Interviewer: The target is the MbtH protein from Streptomycetaceae: MSNEIRYVVAVNDEEQHALWPDGAPLPAGWRAEGFAGTEAECTAHVDRVWPDIRPLSLRRRLAGHPDAREDAR

The starting minibinder is: SKLEEERRKEKFAEGLKELIKKIEEEGLSEKEIKREYKRLWYIYKPPLDEEELEEMIEEVGKEFPEGRERLYNLVFQ

Backbone model:
């Protein structure tokens, strides 16, 4: 079935991801990630690229103090 | 707008509470929790920093401590 609604993937400074209608201005704090498509395509993309749901600031603090977390790759 | 941002935060908080309740009452898998949590971000896009997000999880999950703990661990551990 054709789908007329297209989305862009948006990302914020903590690397949370979201979908936004293509052509609309992004909300403050969110920027275009670079992927665009149907809702299903964007959802699948985000599921692939956002596996670690922890905020980026937290991930950076843990990486800057690398304890047991480094082994959990 | 600031009013729109606050409304999105409120809707996200409501969805988060429902997710925490569901985790506690139905025992969702880790994969299901992550999926539902991501969906809340997809839809509502709340303007929350790390500290605000942590405080929100603690507040909206007060009545469902096991669900709250499971979600907290996935997001912050």
């Amino acid at each position: 079935m054709s789908n007329e609604i297209r989305y862009v993937v948006a990302v914020n400074d903590e690397e949370q991801h979201a979908l936004w209608p293509d052509g609309a201005p992004l909300p403050a704090g969110w920027r275009a990630e670079g992927f665009a498509g149907t809702e299903a395509e964007c959802t699948a993309h985000v599921d692939r690229v956002w596996p670690d749901i922890r905020p980026l600031s937290l991930r950076r603090r843990l990486a800057g103090h690398p304890d047991a977390r480094e082994d959990a790759r | 707008s600031k009013l729109e941002e606050e409304r999105r935060k409120e809707k996200f908080a409501e969805g988060l509470k429902e997710l925490i309740k569901k985790i506690e009452e139905e025992g969702l898998s880790e994969k299901e929790i992550k999926r539902e949590y991501k969906r809340l971000w997809y839809i509502y896009k709340p303007p929350l920093d790390e500290e605000e997000l942590e405080e929100m999880i603690e507040e909206v999950g007060k009545e469902f401590p096991e669900g709250r703990e499971r979600l907290y661990n996935l997001v912050f551990q």

Designer: Every structure and effect on binding here comes from a computed prediction, not a measurement.

Interviewer: The first candidate combines p.Tyr42Ala, p.Pro46Val and p.Arg68Leu. Binder Tyr42, in helix 2, rests against target Leu19 and Val46 and hydrogen-bonds to Asp47. The binder's loop residue Pro46 grazes target Trp30, while its Arg68 makes no lasting contact. What happens?

Designer: The set is predicted to be beneficial and becomes the template, the design that further edits build on. Ala42 lightly touches target His17, Ala18 and Leu19, and binder Val75 now meets target Ile53. The other two positions keep much the same contacts. A smaller residue at 42 may let the helix settle closer, but no edit can be credited separately.

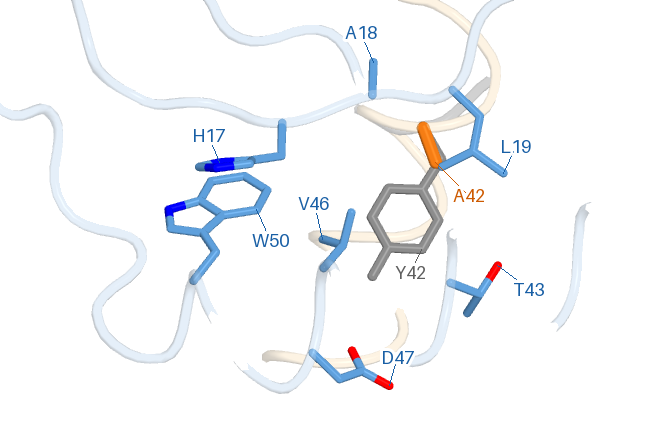
Close-up of p.Tyr42Ala near target Leu19, Val46 and Asp47, with the old side chain gray, the new one orange and target residues blue. In every panel, a dashed line is a polar contact in that particular model; the text goes by what most predictions agree on, which may be fewer bonds.

Interviewer: What about p.Glu50Asp? Binder Glu50, in helix 3, hydrogen-bonds to target Ser57 and forms a salt bridge with Arg61.

Designer: It is predicted to weaken binding greatly, and no reliable complex emerges. Aspartate keeps the charge on a shorter arm, which might place it poorly, though there is no structure to confirm that.

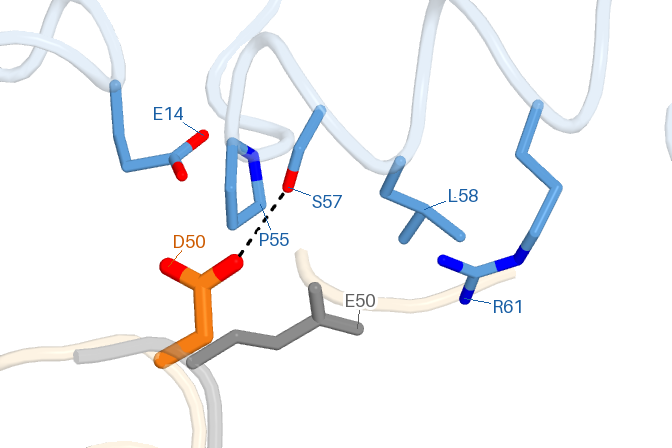
Position 50 with p.Glu50Asp, beside target Ser57 and Arg61.

Interviewer: Take p.Lys38Leu, p.Leu74Tyr and p.Val75Asp together. Binder Lys38, in helix 2, lies against target Trp50 and Ile53 and hydrogen-bonds to the Trp50 backbone. In helix 4, Leu74 brushes target Ile53 and Arg54, and Val75 contacts Ile53.

Designer: The predicted effect is strongly negative, with no dependable placement of the binder. Leucine cannot make lysine's side-chain hydrogen bond, and aspartate puts charge by a hydrophobic residue. Either could matter, as could the tyrosine.

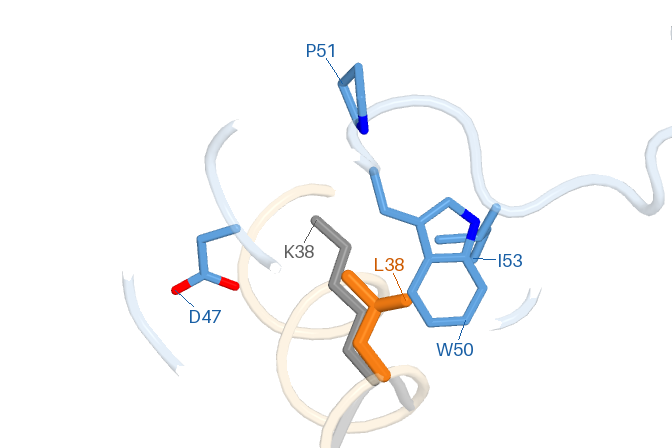
The p.Lys38Leu edit, laid onto the earlier design's pose, near target Trp50 and Ile53.

Interviewer: And p.Leu74Asp alone, given that leucine's light contact with target Ile53 and Arg54?

Designer: It is predicted to be highly deleterious, leaving the binding mode unresolved. So faint a contact hardly explains that. Perhaps the leucine supports the binder's own fold, where aspartate would be a poor substitute.

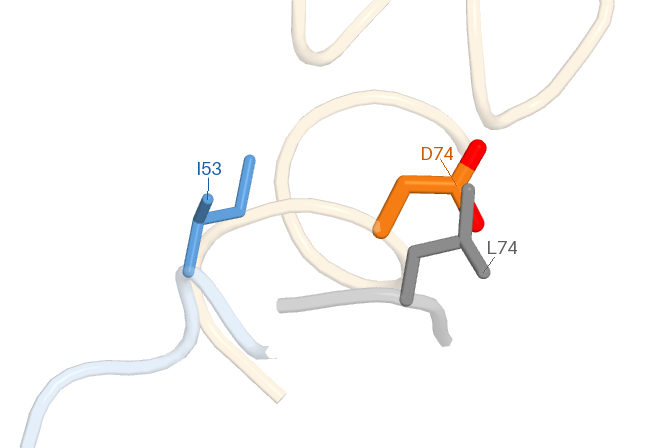
The p.Leu74Asp edit beside target Ile53.

Interviewer: How does p.Gln77Glu fare? The binder's C-terminal Gln77 hydrogen-bonds through its backbone to target Arg54.

Designer: The predicted effect is negative, though less drastic. Glu77 keeps that bond and adds a backbone bond to target Arg69. An acid near arginines looks attractive, and the contacts don't account for the decline.

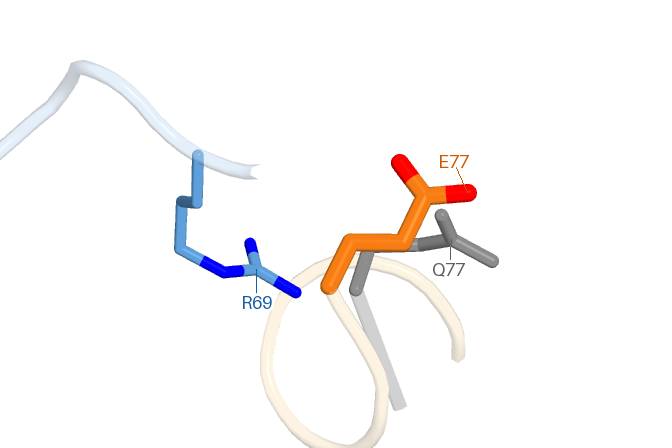
Position 77 with p.Gln77Glu, near target Arg69.

Interviewer: Consider p.Pro47Asn, in the binder's loop after helix 2. The proline has no regular partner on the target.

Designer: This is predicted to strengthen binding considerably, and the candidate becomes the template. Asn47 hydrogen-bonds to the backbone of Ala28, in a target loop. Its amide can donate hydrogen bonds, unlike proline, so it probably anchors a previously unattached spot.

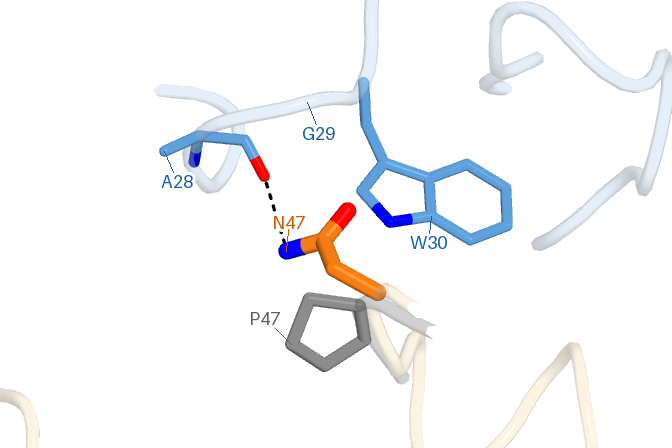
The p.Pro47Asn edit facing target Ala28, Gly29 and Trp30.

Interviewer: What of p.Glu58Leu, in binder helix 3, where the glutamate makes no sustained target contact?

Designer: It is predicted to be neutral, so the template stays. Leu58 doesn't engage the target either, presumably because it lies outside the interface.

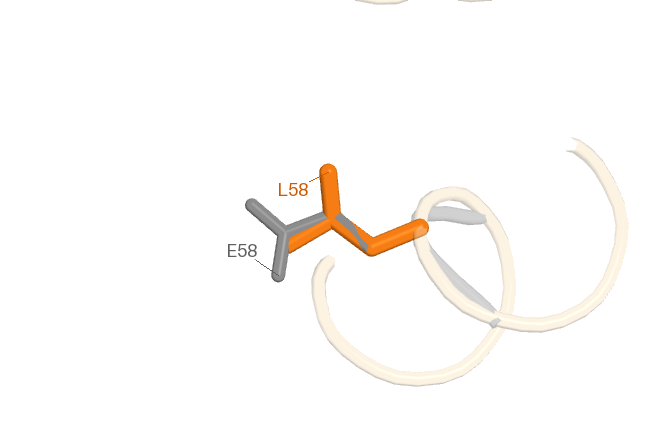
The p.Glu58Leu edit, with no target residue close enough to draw.

Interviewer: Now p.Lys38Glu, p.Glu50Asp and p.Leu74Ile. In this template, binder Lys38 has a salt bridge to target Asp47 besides its Trp50 and Ile53 contacts. Binder Glu50 holds target Ser57 and Arg61, and Leu74 skims Ile53 and Arg54.

Designer: Together they are predicted to weaken binding severely, yielding no trustworthy arrangement. Glu38 might repel target Asp47, but p.Glu50Asp was already damaging alone, so the charge reversal cannot be singled out.

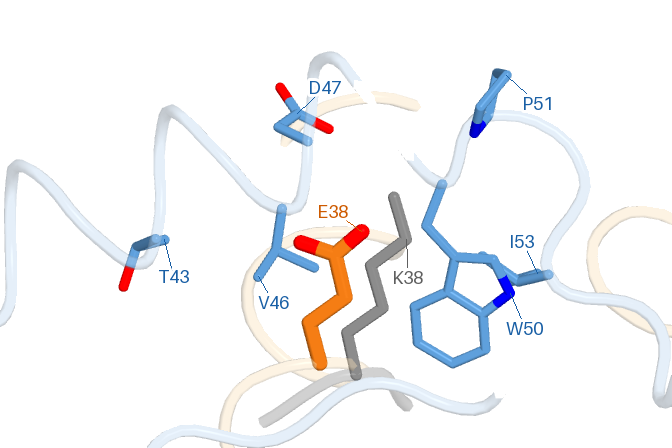
The p.Lys38Glu edit near target Asp47, Trp50 and Ile53.

Interviewer: What does p.Lys45Pro do? This binder loop lysine lies against target Ala18, Trp20 and Trp30, hydrogen-bonds to the Leu19 backbone, and uses its own backbone to bond with Trp30.

Designer: The predicted effect is strongly positive, making this the new template. Pro45 nestles among target Ala18, Trp20, Pro27 and Trp30, and binder Val46 now makes the backbone bond to Trp30. A compact, nonpolar ring likely suits this aromatic patch and may stiffen the loop. The gain comes despite binder Lys34 losing a bond to the target Pro51 backbone, and Val75 loosening from target Ile53.

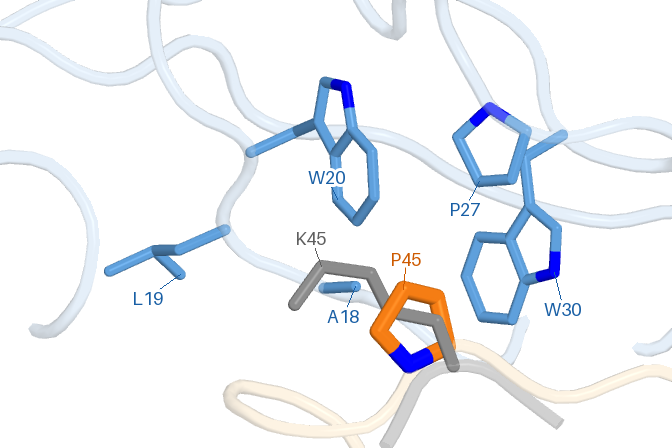
The p.Lys45Pro edit among target Ala18, Trp20, Pro27 and Trp30.

Interviewer: And p.Arg8Ile? Binder Arg8, in helix 1, just reaches target Trp20 and Pro27.

Designer: Predicted binding is essentially unchanged, and the edit isn't kept. Ile8 has no steady hold on the target. Binder Pro45 loses target Ala18, while Pro45 and Asn47 gain hydrogen bonds to target Trp30, and Gln77 gains one to target Arg69. The arginine's glancing contact seems dispensable.

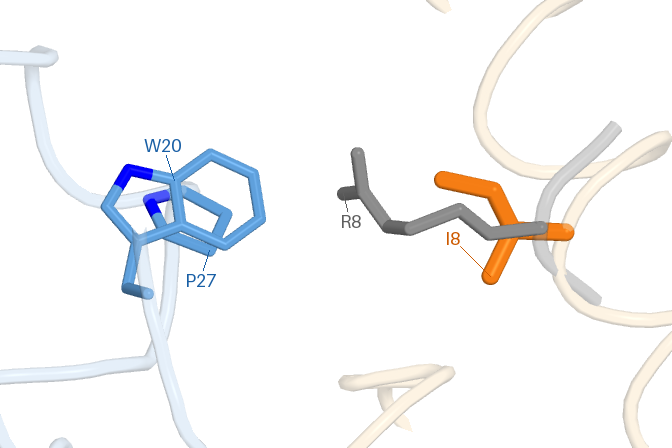
Position 8 with p.Arg8Ile, near target Trp20 and Pro27.

Interviewer: Suppose the edit is p.Lys38Phe, replacing the binder lysine that bonds to the target Trp50 backbone and leans on Trp50 and Ile53.

Designer: It is predicted to be very deleterious. Phe38 contacts target Leu19, Thr43, Val46 and Trp50, but gives up the hydrogen bond and Ile53. Binder Lys34 picks up target Pro51 and Ile53, and Tyr37 reaches Trp50. Extra hydrophobic contact apparently cannot replace lysine's slender chain and polar tip.

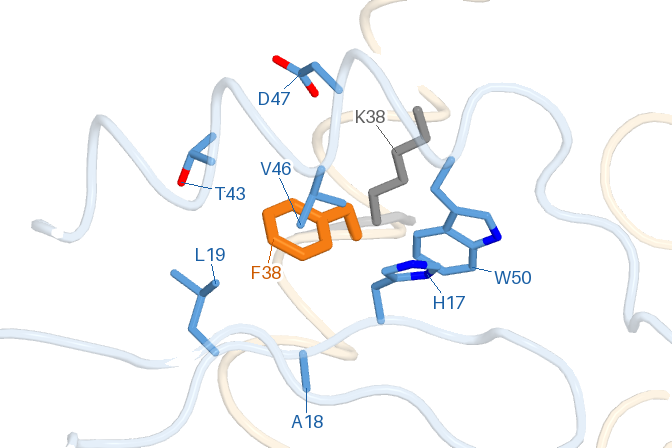
The p.Lys38Phe edit beside target Leu19, Thr43, Val46 and Trp50.

Interviewer: Another candidate has p.Arg8Met, p.Pro45Phe and p.Asn47Leu. Binder Arg8 grazes target Trp20 and Pro27, Pro45 sits in the patch between the tryptophans, and Asn47 bonds to the target Ala28 backbone.

Designer: A large negative effect is predicted, without a credible docked structure. Phenylalanine may crowd the patch, and leucine cannot supply asparagine's bond. Position 8 tolerated isoleucine, so the loop edits are the likelier causes.

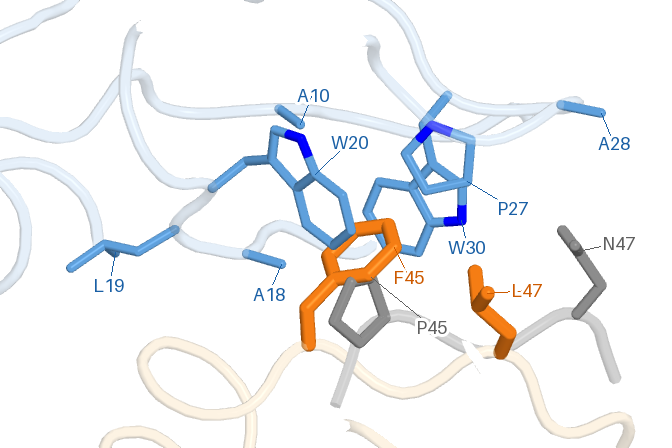
The p.Pro45Phe and p.Asn47Leu edits near target Trp20, Pro27, Ala28 and Trp30.

Interviewer: What about p.Lys34Leu, p.Ala42Val and p.Val75Asp? Binder Lys34 brushes target Ile53, Ala42 shares a backbone-to-backbone hydrogen bond with target Leu19, and Val75 skims target Ile53, Arg54, Pro55 and Leu58.

Designer: They are predicted to weaken binding sharply, and the binder shifts. Val42 keeps the bond and presses on Leu19, while Leu34 and Asp75 lose touch. Binder Trp41 and Val46 let go of target Trp30, and Phe76 of target Leu58. New contacts from binder Asn47 and Leu48 to target Asn12, Trp30 and Gln16 don't compensate. Bulk at 42 or charge at 75 could be responsible.

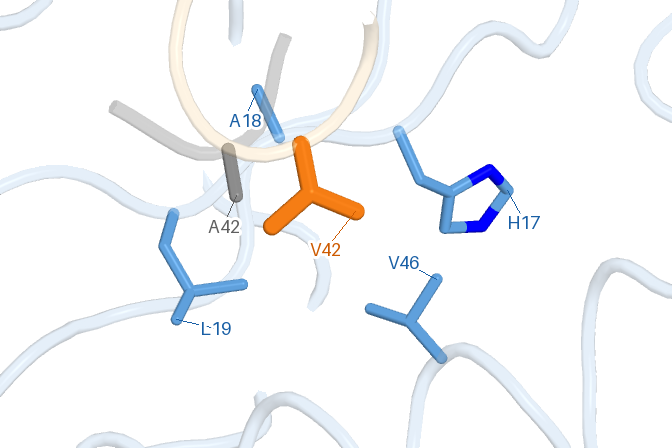
The p.Ala42Val edit beside target His17, Ala18 and Leu19.

Interviewer: Then p.Pro45Glu, p.Glu50Phe and p.Val75Ala? Binder Pro45 occupies the aromatic patch, Glu50 pairs with target Ser57 and Arg61, and Val75 lightly touches the target's Ile53 region.

Designer: This combination is predicted to be strongly deleterious. Glu45 retains only target Trp20, Phe50 trades its polar bonds for target Pro55 and Leu58, and Ala75 still touches lightly. The hydrogen bonds from binder Ala42 and Asn47 disappear, although Lys34 gains contacts. Charge in the aromatic patch plausibly unseats the loop, but that edit isn't isolated.

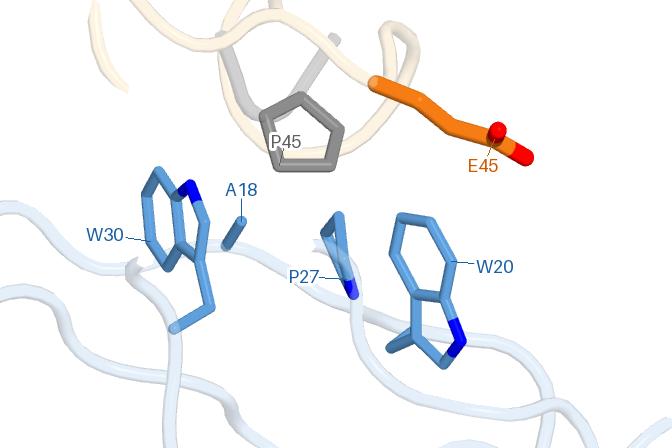
The p.Pro45Glu edit near target Ala18, Trp20, Pro27 and Trp30.

Interviewer: How about p.Val75Leu alone, where the binder's valine grazes target Ile53, Arg54, Pro55 and Leu58?

Designer: The predicted effect is negligible, and the template stands. Leu75 rests against target Ile53, as binder Lys34 now does too. A somewhat larger aliphatic group seems to fit without adding much.

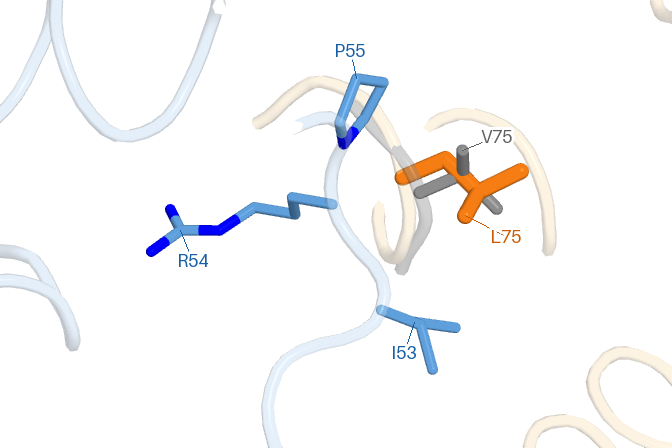
The p.Val75Leu edit beside target Ile53, Arg54 and Pro55.

Interviewer: Take p.Arg8Lys, p.Val75Pro and p.Phe76Leu. Binder Arg8 and Val75 touch the target only lightly, while Phe76, in helix 4, sits against target Leu58.

Designer: Binding is predicted to be much weaker, and the binder's position becomes uncertain. Proline may disrupt helix 4, and leucine may cover target Leu58 less well than phenylalanine. Their effects can't be separated.

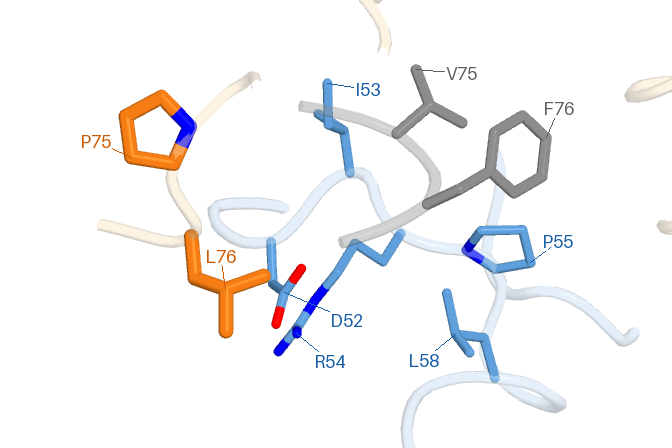
The p.Val75Pro and p.Phe76Leu edits, laid onto the earlier design's pose, near target Ile53, Pro55 and Leu58.

Interviewer: What follows from p.Tyr37Val, p.Glu50His and p.Val75Tyr? Binder Tyr37 lies on target Ile53, Glu50 bonds with target Ser57 and Arg61, and Val75 brushes the Ile53 region.

Designer: The predicted effect is heavily negative. Val37 still meets target Ile53, and Tyr75 covers Ile53, Arg54 and Pro55. His50 bonds to target Ser57 and touches Pro55 and Leu58, without the salt bridge. Binder Asn47 gains target Trp30 as Val46 loses its bond there. With so much contact retained, the cause is unclear.

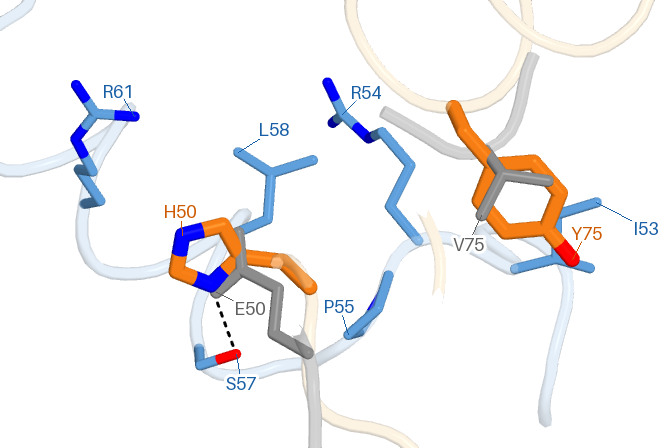
The p.Glu50His and p.Val75Tyr edits near target Ile53, Pro55, Ser57 and Arg61.

Interviewer: And p.Glu50Ser, replacing the binder glutamate that bonds to target Ser57 and Arg61?

Designer: It is predicted to be neutral and isn't carried forward. Ser50 touches target Pro55 and makes neither bond. The salt bridge thus appears optional, so its loss alone cannot explain the aspartate result. A short side chain may be acceptable here if it carries no charge.

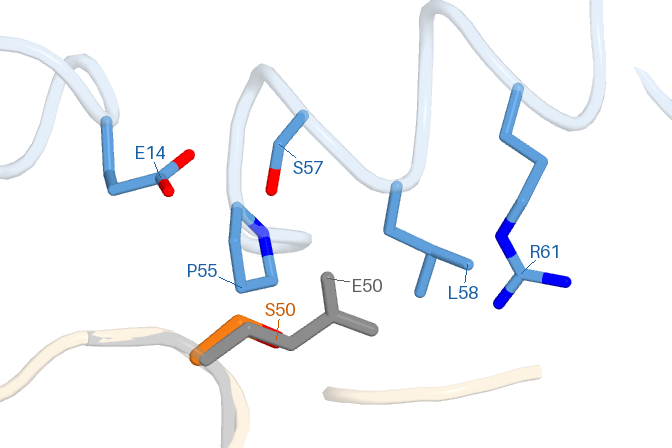
The p.Glu50Ser edit near target Pro55, Ser57 and Arg61.

Interviewer: Which design comes out best overall?

Designer: The template carrying p.Tyr42Ala, p.Lys45Pro, p.Pro46Val, p.Pro47Asn and p.Arg68Leu, which has a confidently modelled interface and is predicted to bind far better than the start: SKLEEERRKEKFAEGLKELIKKIEEEGLSEKEIKREYKRLWAIYPVNLDEEELEEMIEEVGKEFPEGLERLYNLVFQ

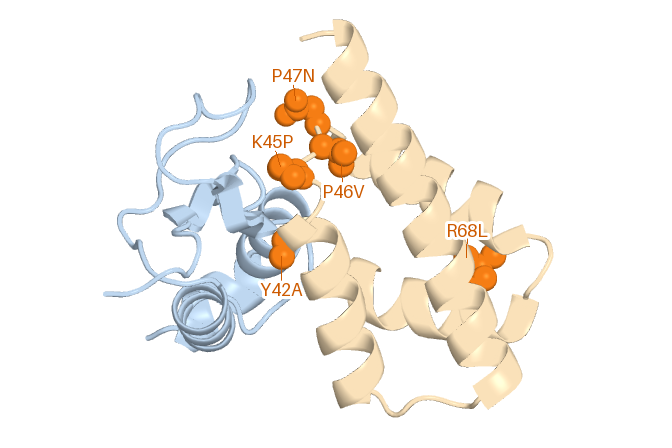
The whole final complex, with the target pale blue, the binder pale orange and side chains that differ from the start as orange spheres.

Interviewer: So what does this target want from a binder?

Designer: The predictions favor a close-fitting loop: proline at binder position 45 against target Trp20 and Trp30, the backbone of 46 bonded to Trp30, and asparagine at 47 reaching the Ala28 backbone.

In binder helix 2, they favor lysine at 38 for the target Trp50 backbone. Alanine at 42 allows a backbone bond to target Leu19, though its benefit was never isolated. Binder Tyr37 covers target Ile53, Trp41 lies against Gln16, Trp30 and Trp50, and Arg39 pairs with Glu39. Farther along, binder Phe76 covers target Leu58, and the Gln77 backbone bonds to Arg54. Binder position 50 accepts glutamate or serine, and 75 valine or leucine.

The predictions argue against phenylalanine at binder position 38, aspartate at 50 or 74, and glutamate at 77. Bulky or acidic residues at 45, and aspartate or proline at 75, are also suspect, though they appear only alongside other edits.